# Fitting a minibinder to a bacterial protein-tyrosine-phosphatase

Target, a protein-tyrosine-phosphatase from Pseudomonadota: MFENILIVCTGNICRSPMAEAWFKHTLAVQGINAKVSSAGIAALSGYPADPLAKEVMLKKAIDISNHRARQITPKMVLSSDLILVMESWQQQKIHDMLSASCGRVHCLGKWGGYEIPDPYKSTLSKFATVLELIELAIKEWQCRIWQTTEKR

Starting binder, 94 residues: DSEEEFLRSVKRVLRRRFRSEEGEFEIEVFKDADGEYFVKVYRRKEGGEDEDDYELMAFFIFKPEEENLSEEELEEEIFRVYIRDVFRRIRRRR

In silico complex, binder last:
């Protein structure tokens, strides 16, 4: 069953915690039974999400205070059905980690032709803008994964 | 509206069912305007259920080096590279 989605950024404290939480939220709203998790290429292991990430998600009524950063492992890559990264260099890092990365690792912003910028040490406004990009990207992925069926 | 517009922008180029030791499967392949292929792999749910009772097992995206693969070439590439990966993950989860 297609059920494991892994969201990856660098530190696993800003972008991927927000993306994980938003994707979980939208899947729940749509009644889609899939699991979302996150990790970092160079994670601040054990750290909570950035305070500004927590703040912007709370404005969406989503609490990520229980998030703890973790380092990506080959086991996580092997067990994931889809891996979504923020930037193309992160995609390459995962391909280098696992030589058999057969079409499962892609940029979250692929469909809009953009990368998700790192808001670390920036403003609340920057975090909100980054979240908007994440929301749009997740909508496109949901459409392509679960909405591309023959209903015509 | 954007969802319907996207669905009109991709074209299904292959649909095939097959059987293996891992179960009964269906592959759907879509092609977008940029020449990328979207591959969805479904497996028939266990039990005496309807013929159309399939669940999504995998989703792949790739762009071949050659732009205009025949259906046979496309099917061979998908089976050789992507279906084996699906079977490995199914077995690993057991």
């Amino acid at each position: 069953m297609f059920e494991n989605i892994l969201i990856v950024c660098t530190g696993n404290i800003c972008r991927s915690p927000m993306a994980e939480a938003w994707f979980k939220h939208t899947l729940a709203v749509q009644g889609i039974n899939a699991k979302v998790s996150s990790a970092g290429i160079a994670a601040l292991s054990g750290y909570p999400a950035d305070p500004l990430a927590k703040e912007v998600m709370l404005k969406k009524a989503i609490d990520i205070s229980n998030h703890r950063a973790r380092q990506i492992t080959p086991k996580m890559v092997l067990s994931s059905d889809l891996i979504l990264v923020m930037e193309s260099w992160q995609q390459q890092k995962i391909h280098d980690m696992l030589s058999a990365s057969c079409g499962r690792v892609h940029c979250l912003g692929k469909w809009g032709g953009y990368e998700i910028p790192d808001p670390y040490k920036s403003t609340l406004s920057k975090f909100a803008t980054v979240l908007e990009l994440i929301e749009l990207a997740i909508k496109e992925w949901q459409c392509r994964i679960w909405q591309t069926t023959e209903k015509r | 509206d954007s969802e319907e517009e996207f669905l009109r922008s991709v074209k299904r180029v292959l649909r095939r069912r097959f059987r293996s030791e891992e179960g009964e499967f269906e592959i759907e392949v879509f092609k977008d305007a940029d020449g990328e292929y979207f591959v969805k792999v479904y497996r028939r749910k266990e039990g005496g259920e309807d013929e159309d009772d399939y669940e999504l097992m995998a989703f792949f995206i790739f762009k071949p080096e050659e732009e205009n693969l025949s259906e046979e070439e496309l099917e061979e590439e998908i089976f050789r590279v992507y279906i084996r990966d699906v079977f490995r993950r199914i077995r690993r989860r057991r």

The binder's fourth strand forms backbone hydrogen bonds with target Phe2 and Gly103, beside a hydrophobic patch that includes target Trp141 and Ile145. Its first helix lies against the target's C-terminal helix, while its second meets target Asp81, Cys102 and Arg104.

All structures and outcomes here are computed, and none has been checked by experiment. Each mutant is made from, and compared with, the best binder so far, called the incumbent.

## The first helix and the neighbouring sheet

The first mutant combines F6Y, E24K, E36D and M57V, and its predicted affinity is higher. Binder Tyr6 keeps target Cys143 and Arg144 but loses Thr148. The shorter Asp36 retains the salt bridge to target Lys110, Val57 still meets target Met1, and position 24 remains without a lasting contact. No single mutation clearly explains the gain, and all four are carried forward.

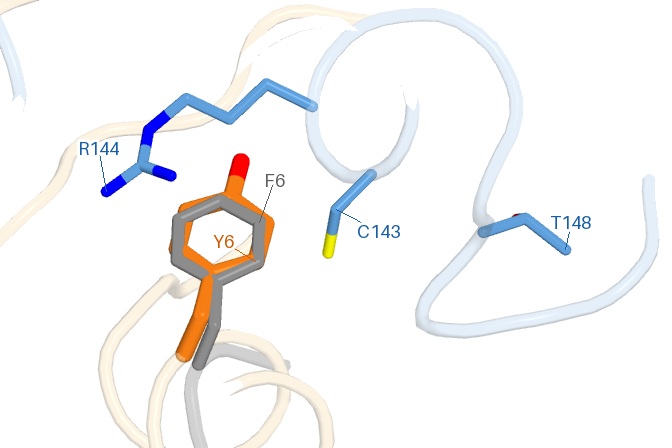
F6Y beside target Cys143, Arg144 and Thr148, with the old side chain gray, the new one orange and target residues blue. Each close-up shows one of several predicted models, with close polar atoms joined by dashes; the text goes by what most predictions agree on, which may be fewer bonds.

With L7V and Y42N, the mutant scores level with the incumbent, which stays. The smaller Val7 only grazes target Thr149, and Asn42 is as marginal to target Arg152 as the tyrosine it replaces.

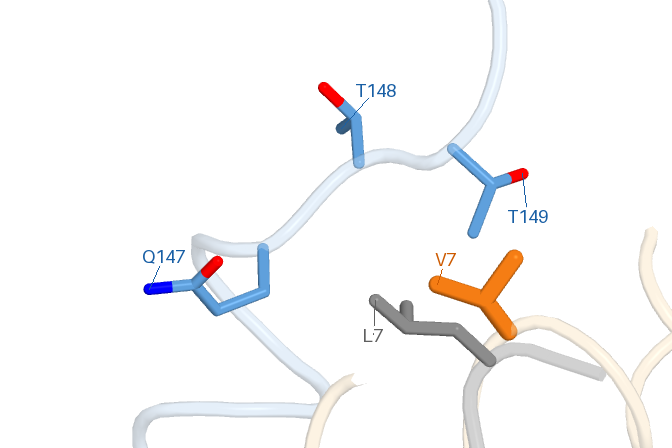
L7V near target Gln147, Thr148 and Thr149.

Y6F and Y42W come next, and the modelled interface improves. Binder Phe6 keeps the same partners, while the broad indole of Trp42 rests against target Arg152, a pairing that generally suits arginine's flat guanidinium group. Binder Ser2 also gains a hydrogen bond to target Glu140, and Glu3 a salt bridge to target Lys139. Both mutations are kept, though their shares cannot be separated.

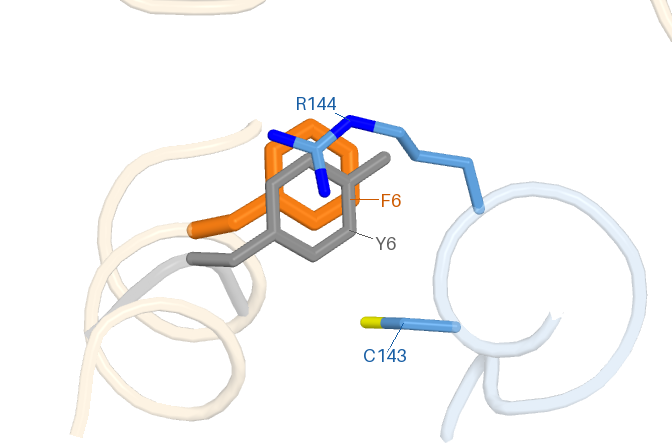
Y6F beside target Cys143 and Arg144.

R44K with D52N leaves predicted affinity essentially unchanged. Neither binder position engages the target consistently, before or after, and neither mutation is adopted.

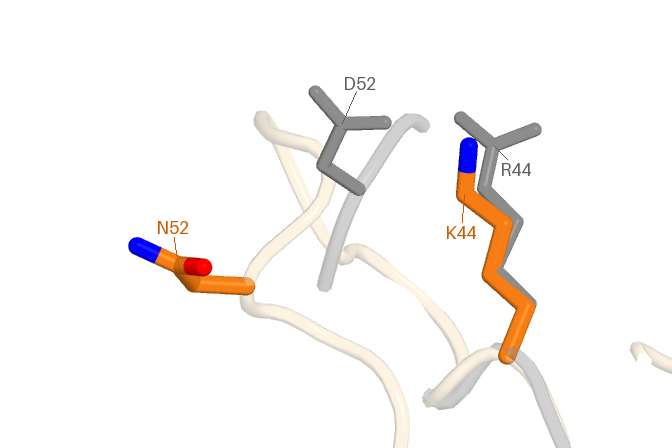
R44K and D52N, with the old binder laid onto the new pose and no target residue close enough to draw.

## The central strands and their flanks

The mutant carrying R12Y and Y82W scores far below the incumbent and is discarded. Binder position 12 trades its salt bridge to target Glu150 for packing there and a hydrogen bond to target Thr149. Trp82 loses the tyrosine's contacts with target Cys102 and Gly103, perhaps because the larger ring does not fit. Either loss could be responsible.

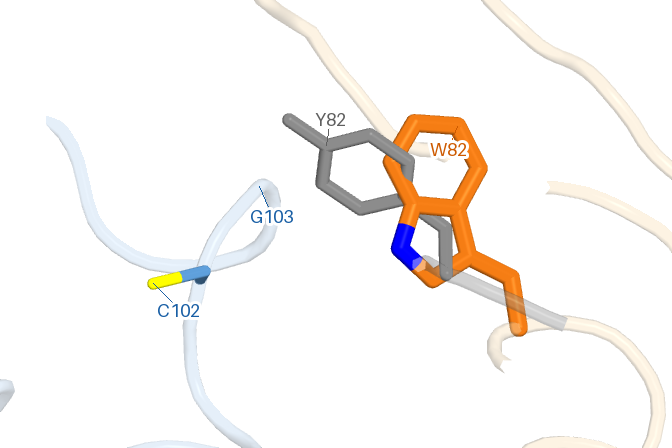
Y82W with target Cys102 and Gly103.

With K40Y and I61V, predicted affinity is higher. Binder Lys40 touches target Ile145 and hydrogen-bonds to its backbone; Tyr40 bonds to the backbone of target Arg144 and spreads across Ile145, Thr148 and Thr149. The ring plausibly buries more surface while still offering a polar tip. Binder Val61 gives up target His106 and Trp141 but keeps Trp111 and the backbone bond to Gly103. Binder Leu7 and Val10 also gain hydrogen bonds to target Lys151. This mutant becomes the incumbent.

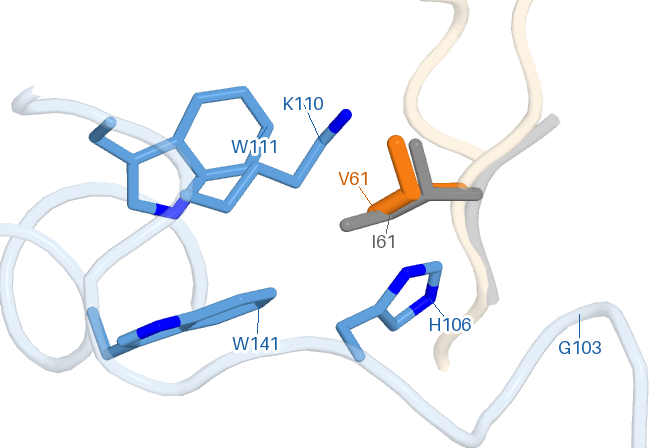
I61V among target Gly103, His106, Lys110, Trp111 and Trp141.

When D36S, R43H, F59R and Y82E are combined, the modelled interface deteriorates severely, and the binder can no longer be placed reliably. In the incumbent, which stands, Phe59 nestles among target Phe2, Trp141, Arg144 and Ile145. Burying a charge there is a likely cause, although the mutant also replaces the partners of target Lys110 and Cys102.

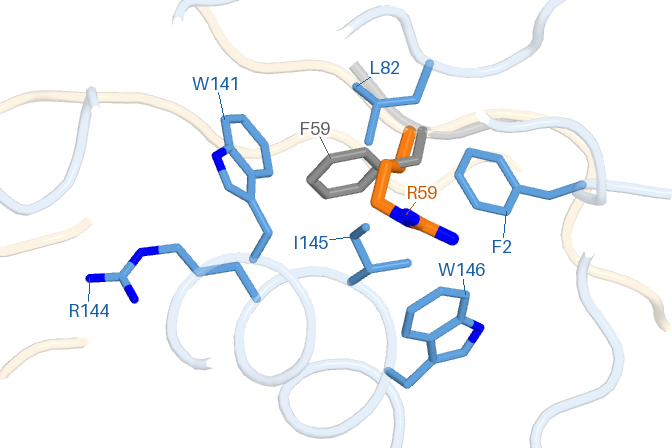
F59R laid onto the earlier pose, near target Phe2, Trp141, Arg144 and Ile145.

D52N and F60Y make no appreciable difference to predicted affinity and are not retained. Binder Tyr60 adds target Arg104 to its contact with Gly103, but some packing elsewhere is lost, and binder Asn52 still has no regular partner.

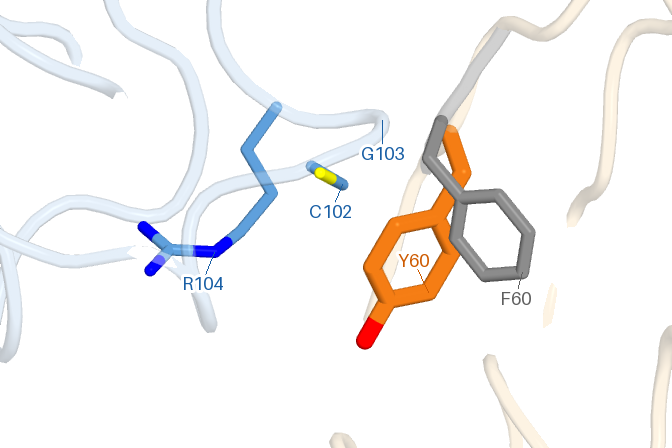
F60Y beside target Cys102, Gly103 and Arg104.

## Along the target's C-terminal helix

Pairing F6Y with Y40K lowers predicted affinity. Binder Tyr6 adds a contact with target Cys143. Lys40 hydrogen-bonds to the target backbone but no longer covers target Thr148 and Thr149. That lost coverage may matter, though the pair does not isolate it. The incumbent is unchanged.

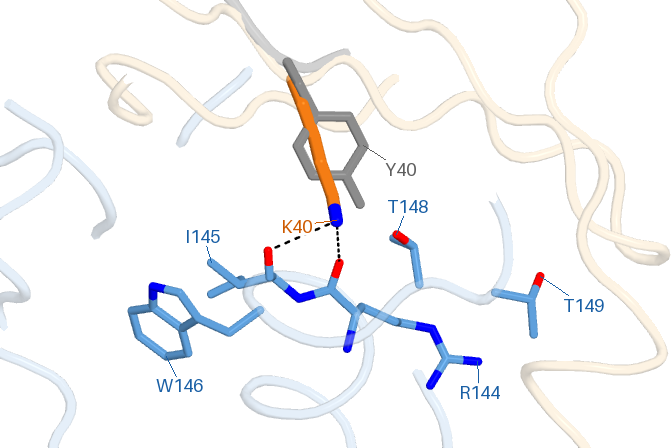
Y40K near target Arg144, Ile145, Thr148 and Thr149.

F6Y together with F60Y scores below the incumbent and is set aside. Binder Tyr6 gains a hydrogen bond to target Thr148, and Tyr60 again reaches target Arg104. Because F60Y appears earlier in a neutral mutant, suspicion falls on Tyr6. Stripping water from its hydroxyl may cost more than the new bond repays.

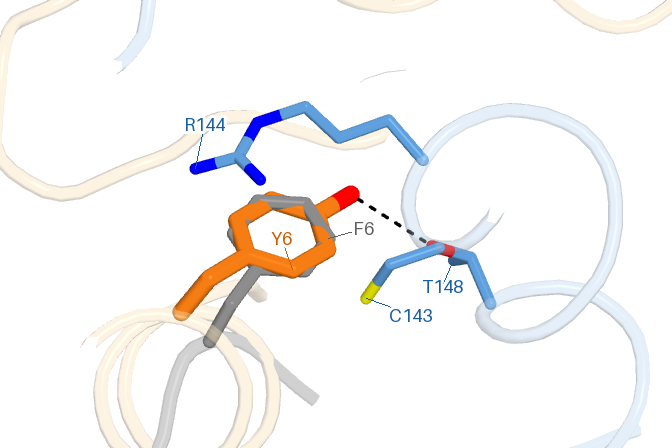
F6Y with target Cys143, Arg144 and Thr148.

With S2I and F6Y, the modelled interface deteriorates, so neither is kept. Binder Tyr6 again bonds to target Thr148, while Ile2 lacks the hydroxyl that serine can offer target Glu140. The result fits a preference for Phe6, but the lost hydrogen bond could also account for it.

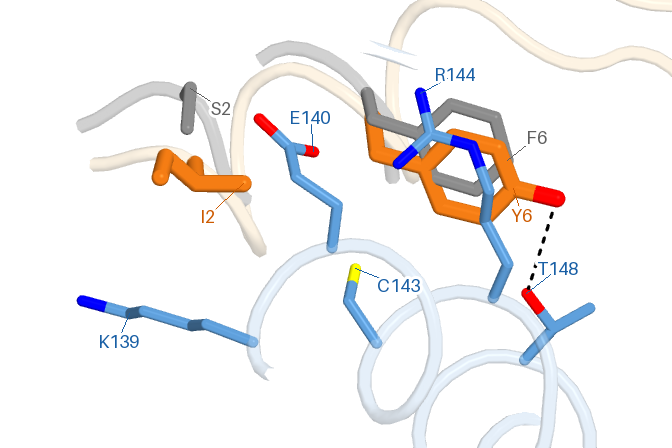
S2I and F6Y along target Lys139, Glu140, Cys143, Arg144 and Thr148.

## The hydrophobic patch and the rim

For V10Q with F59E, predicted affinity is much lower, and no trustworthy complex emerges. The incumbent keeps Val10, which lies against target Lys151, and Phe59. Both mutants with a charge at binder position 59 fare very poorly, suggesting that the patch needs a nonpolar partner, although neither tests that position alone.

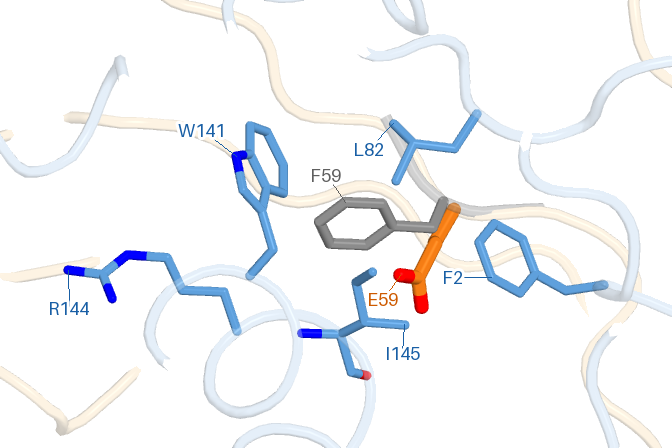
F59E laid onto the earlier pose, near target Phe2, Trp141, Arg144 and Ile145.

The mutant with F60I and R93H scores on a par with the incumbent and does not replace it. Binder Ile60 still meets target Gly103. His93 loses the arginine's salt bridge to target Asp81 and its hydrogen bonds to the backbone of target Met1 and Ser79. These polar links may add little because water competes for them.

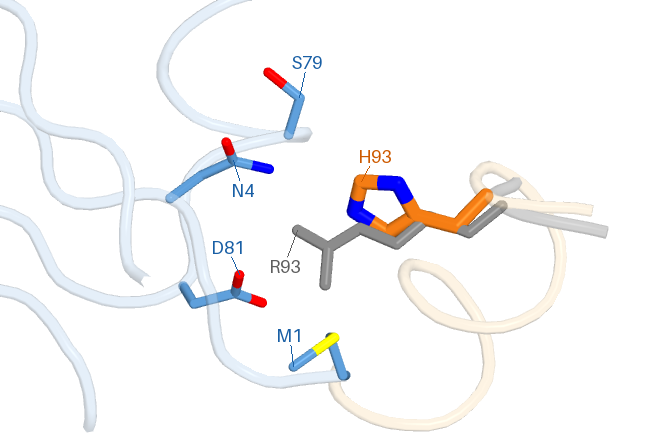
R93H near target Met1, Asn4, Ser79 and Asp81.

D32G and R88K lower predicted affinity and are dropped. Only glancing contacts disappear at these sites: binder Asp32 with target Trp111, and binder Arg88 with target Leu78 and Ala100. These hardly explain the result, though glycine may loosen the second strand, and some first-helix contacts are lost too.

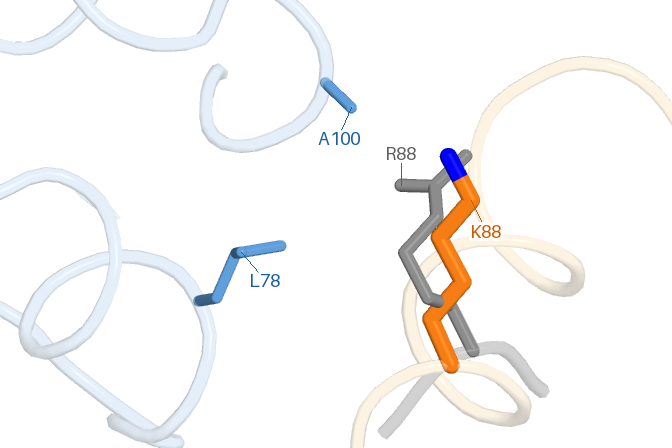
R88K near target Leu78 and Ala100.

F6L combined with E28G scores below the incumbent, which remains in place. Binder Leu6 touches target Cys143 and Arg144, but Gly28 loses the glutamate's packing and salt bridge with target Arg152. The missing ring, the missing charge or a more flexible strand could each contribute.

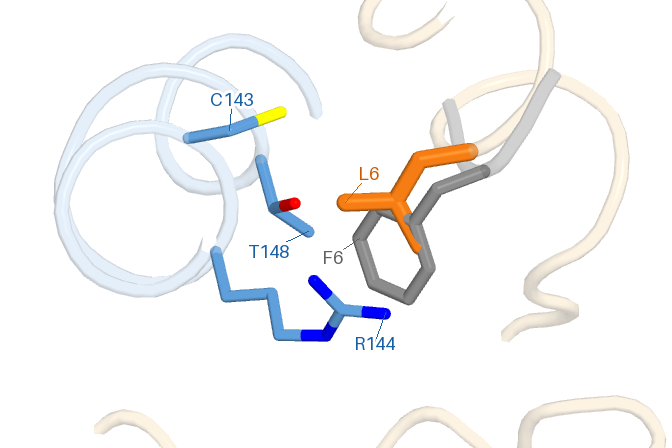
F6L beside target Cys143, Arg144 and Thr148.

With E28S and E55M, predicted affinity holds steady, and the incumbent is retained. Binder Ser28 also gives up target Arg152, while Met55 settles more fully against target Met1. The salt bridge therefore seems dispensable, unless the new packing offsets its loss.

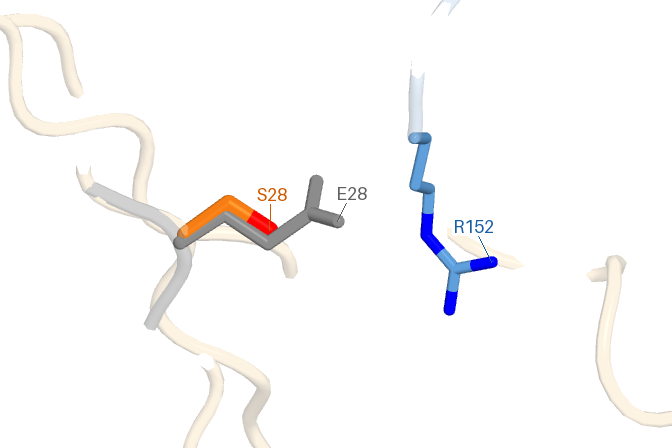
E28S beside target Arg152.

## What the target wants from a binder

The best design carries E24K, E36D, K40Y, Y42W, M57V and I61V. Its interface is confidently modelled, and its predicted affinity is far higher than that of the starting binder.

Final sequence: DSEEEFLRSVKRVLRRRFRSEEGKFEIEVFKDADGDYFVYVWRRKEGGEDEDDYELVAFFVFKPEEENLSEEELEEEIFRVYIRDVFRRIRRRR

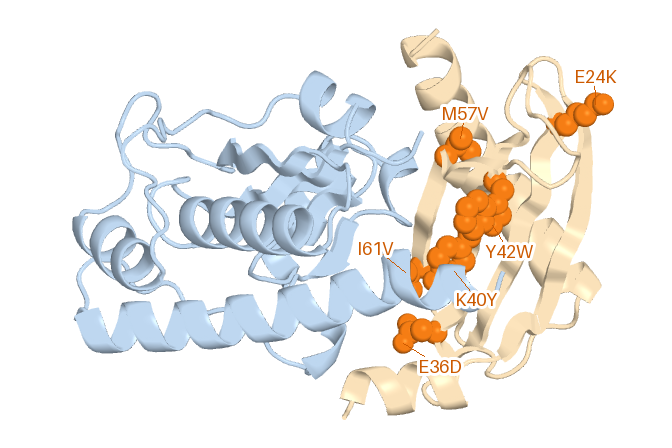
The final complex, with the target pale blue, the binder pale orange and side chains that differ from the start as orange spheres.

The predictions favor a strand that pairs with the backbone of target Phe2 and Gly103 through binder positions 56 and 61, with Phe59 filling the hydrophobic patch. Valine suffices at 57 and 61. Around this core, the favored binder places aromatic side chains: Phe6 on target Arg144, Tyr40 across the end of the target's helix, Trp42 on target Arg152, and Tyr82 on target Cys102 and Gly103. It also keeps an acid at position 36 facing target Lys110. Because the mutations come in groups, each preference is an inference.

Binder positions 60 and 93 appear tolerant. The predictions argue against charge at 59 and tyrosine at 6 and, more tentatively, against leucine at 6, tryptophan or glutamate at 82, and glycine in the second strand.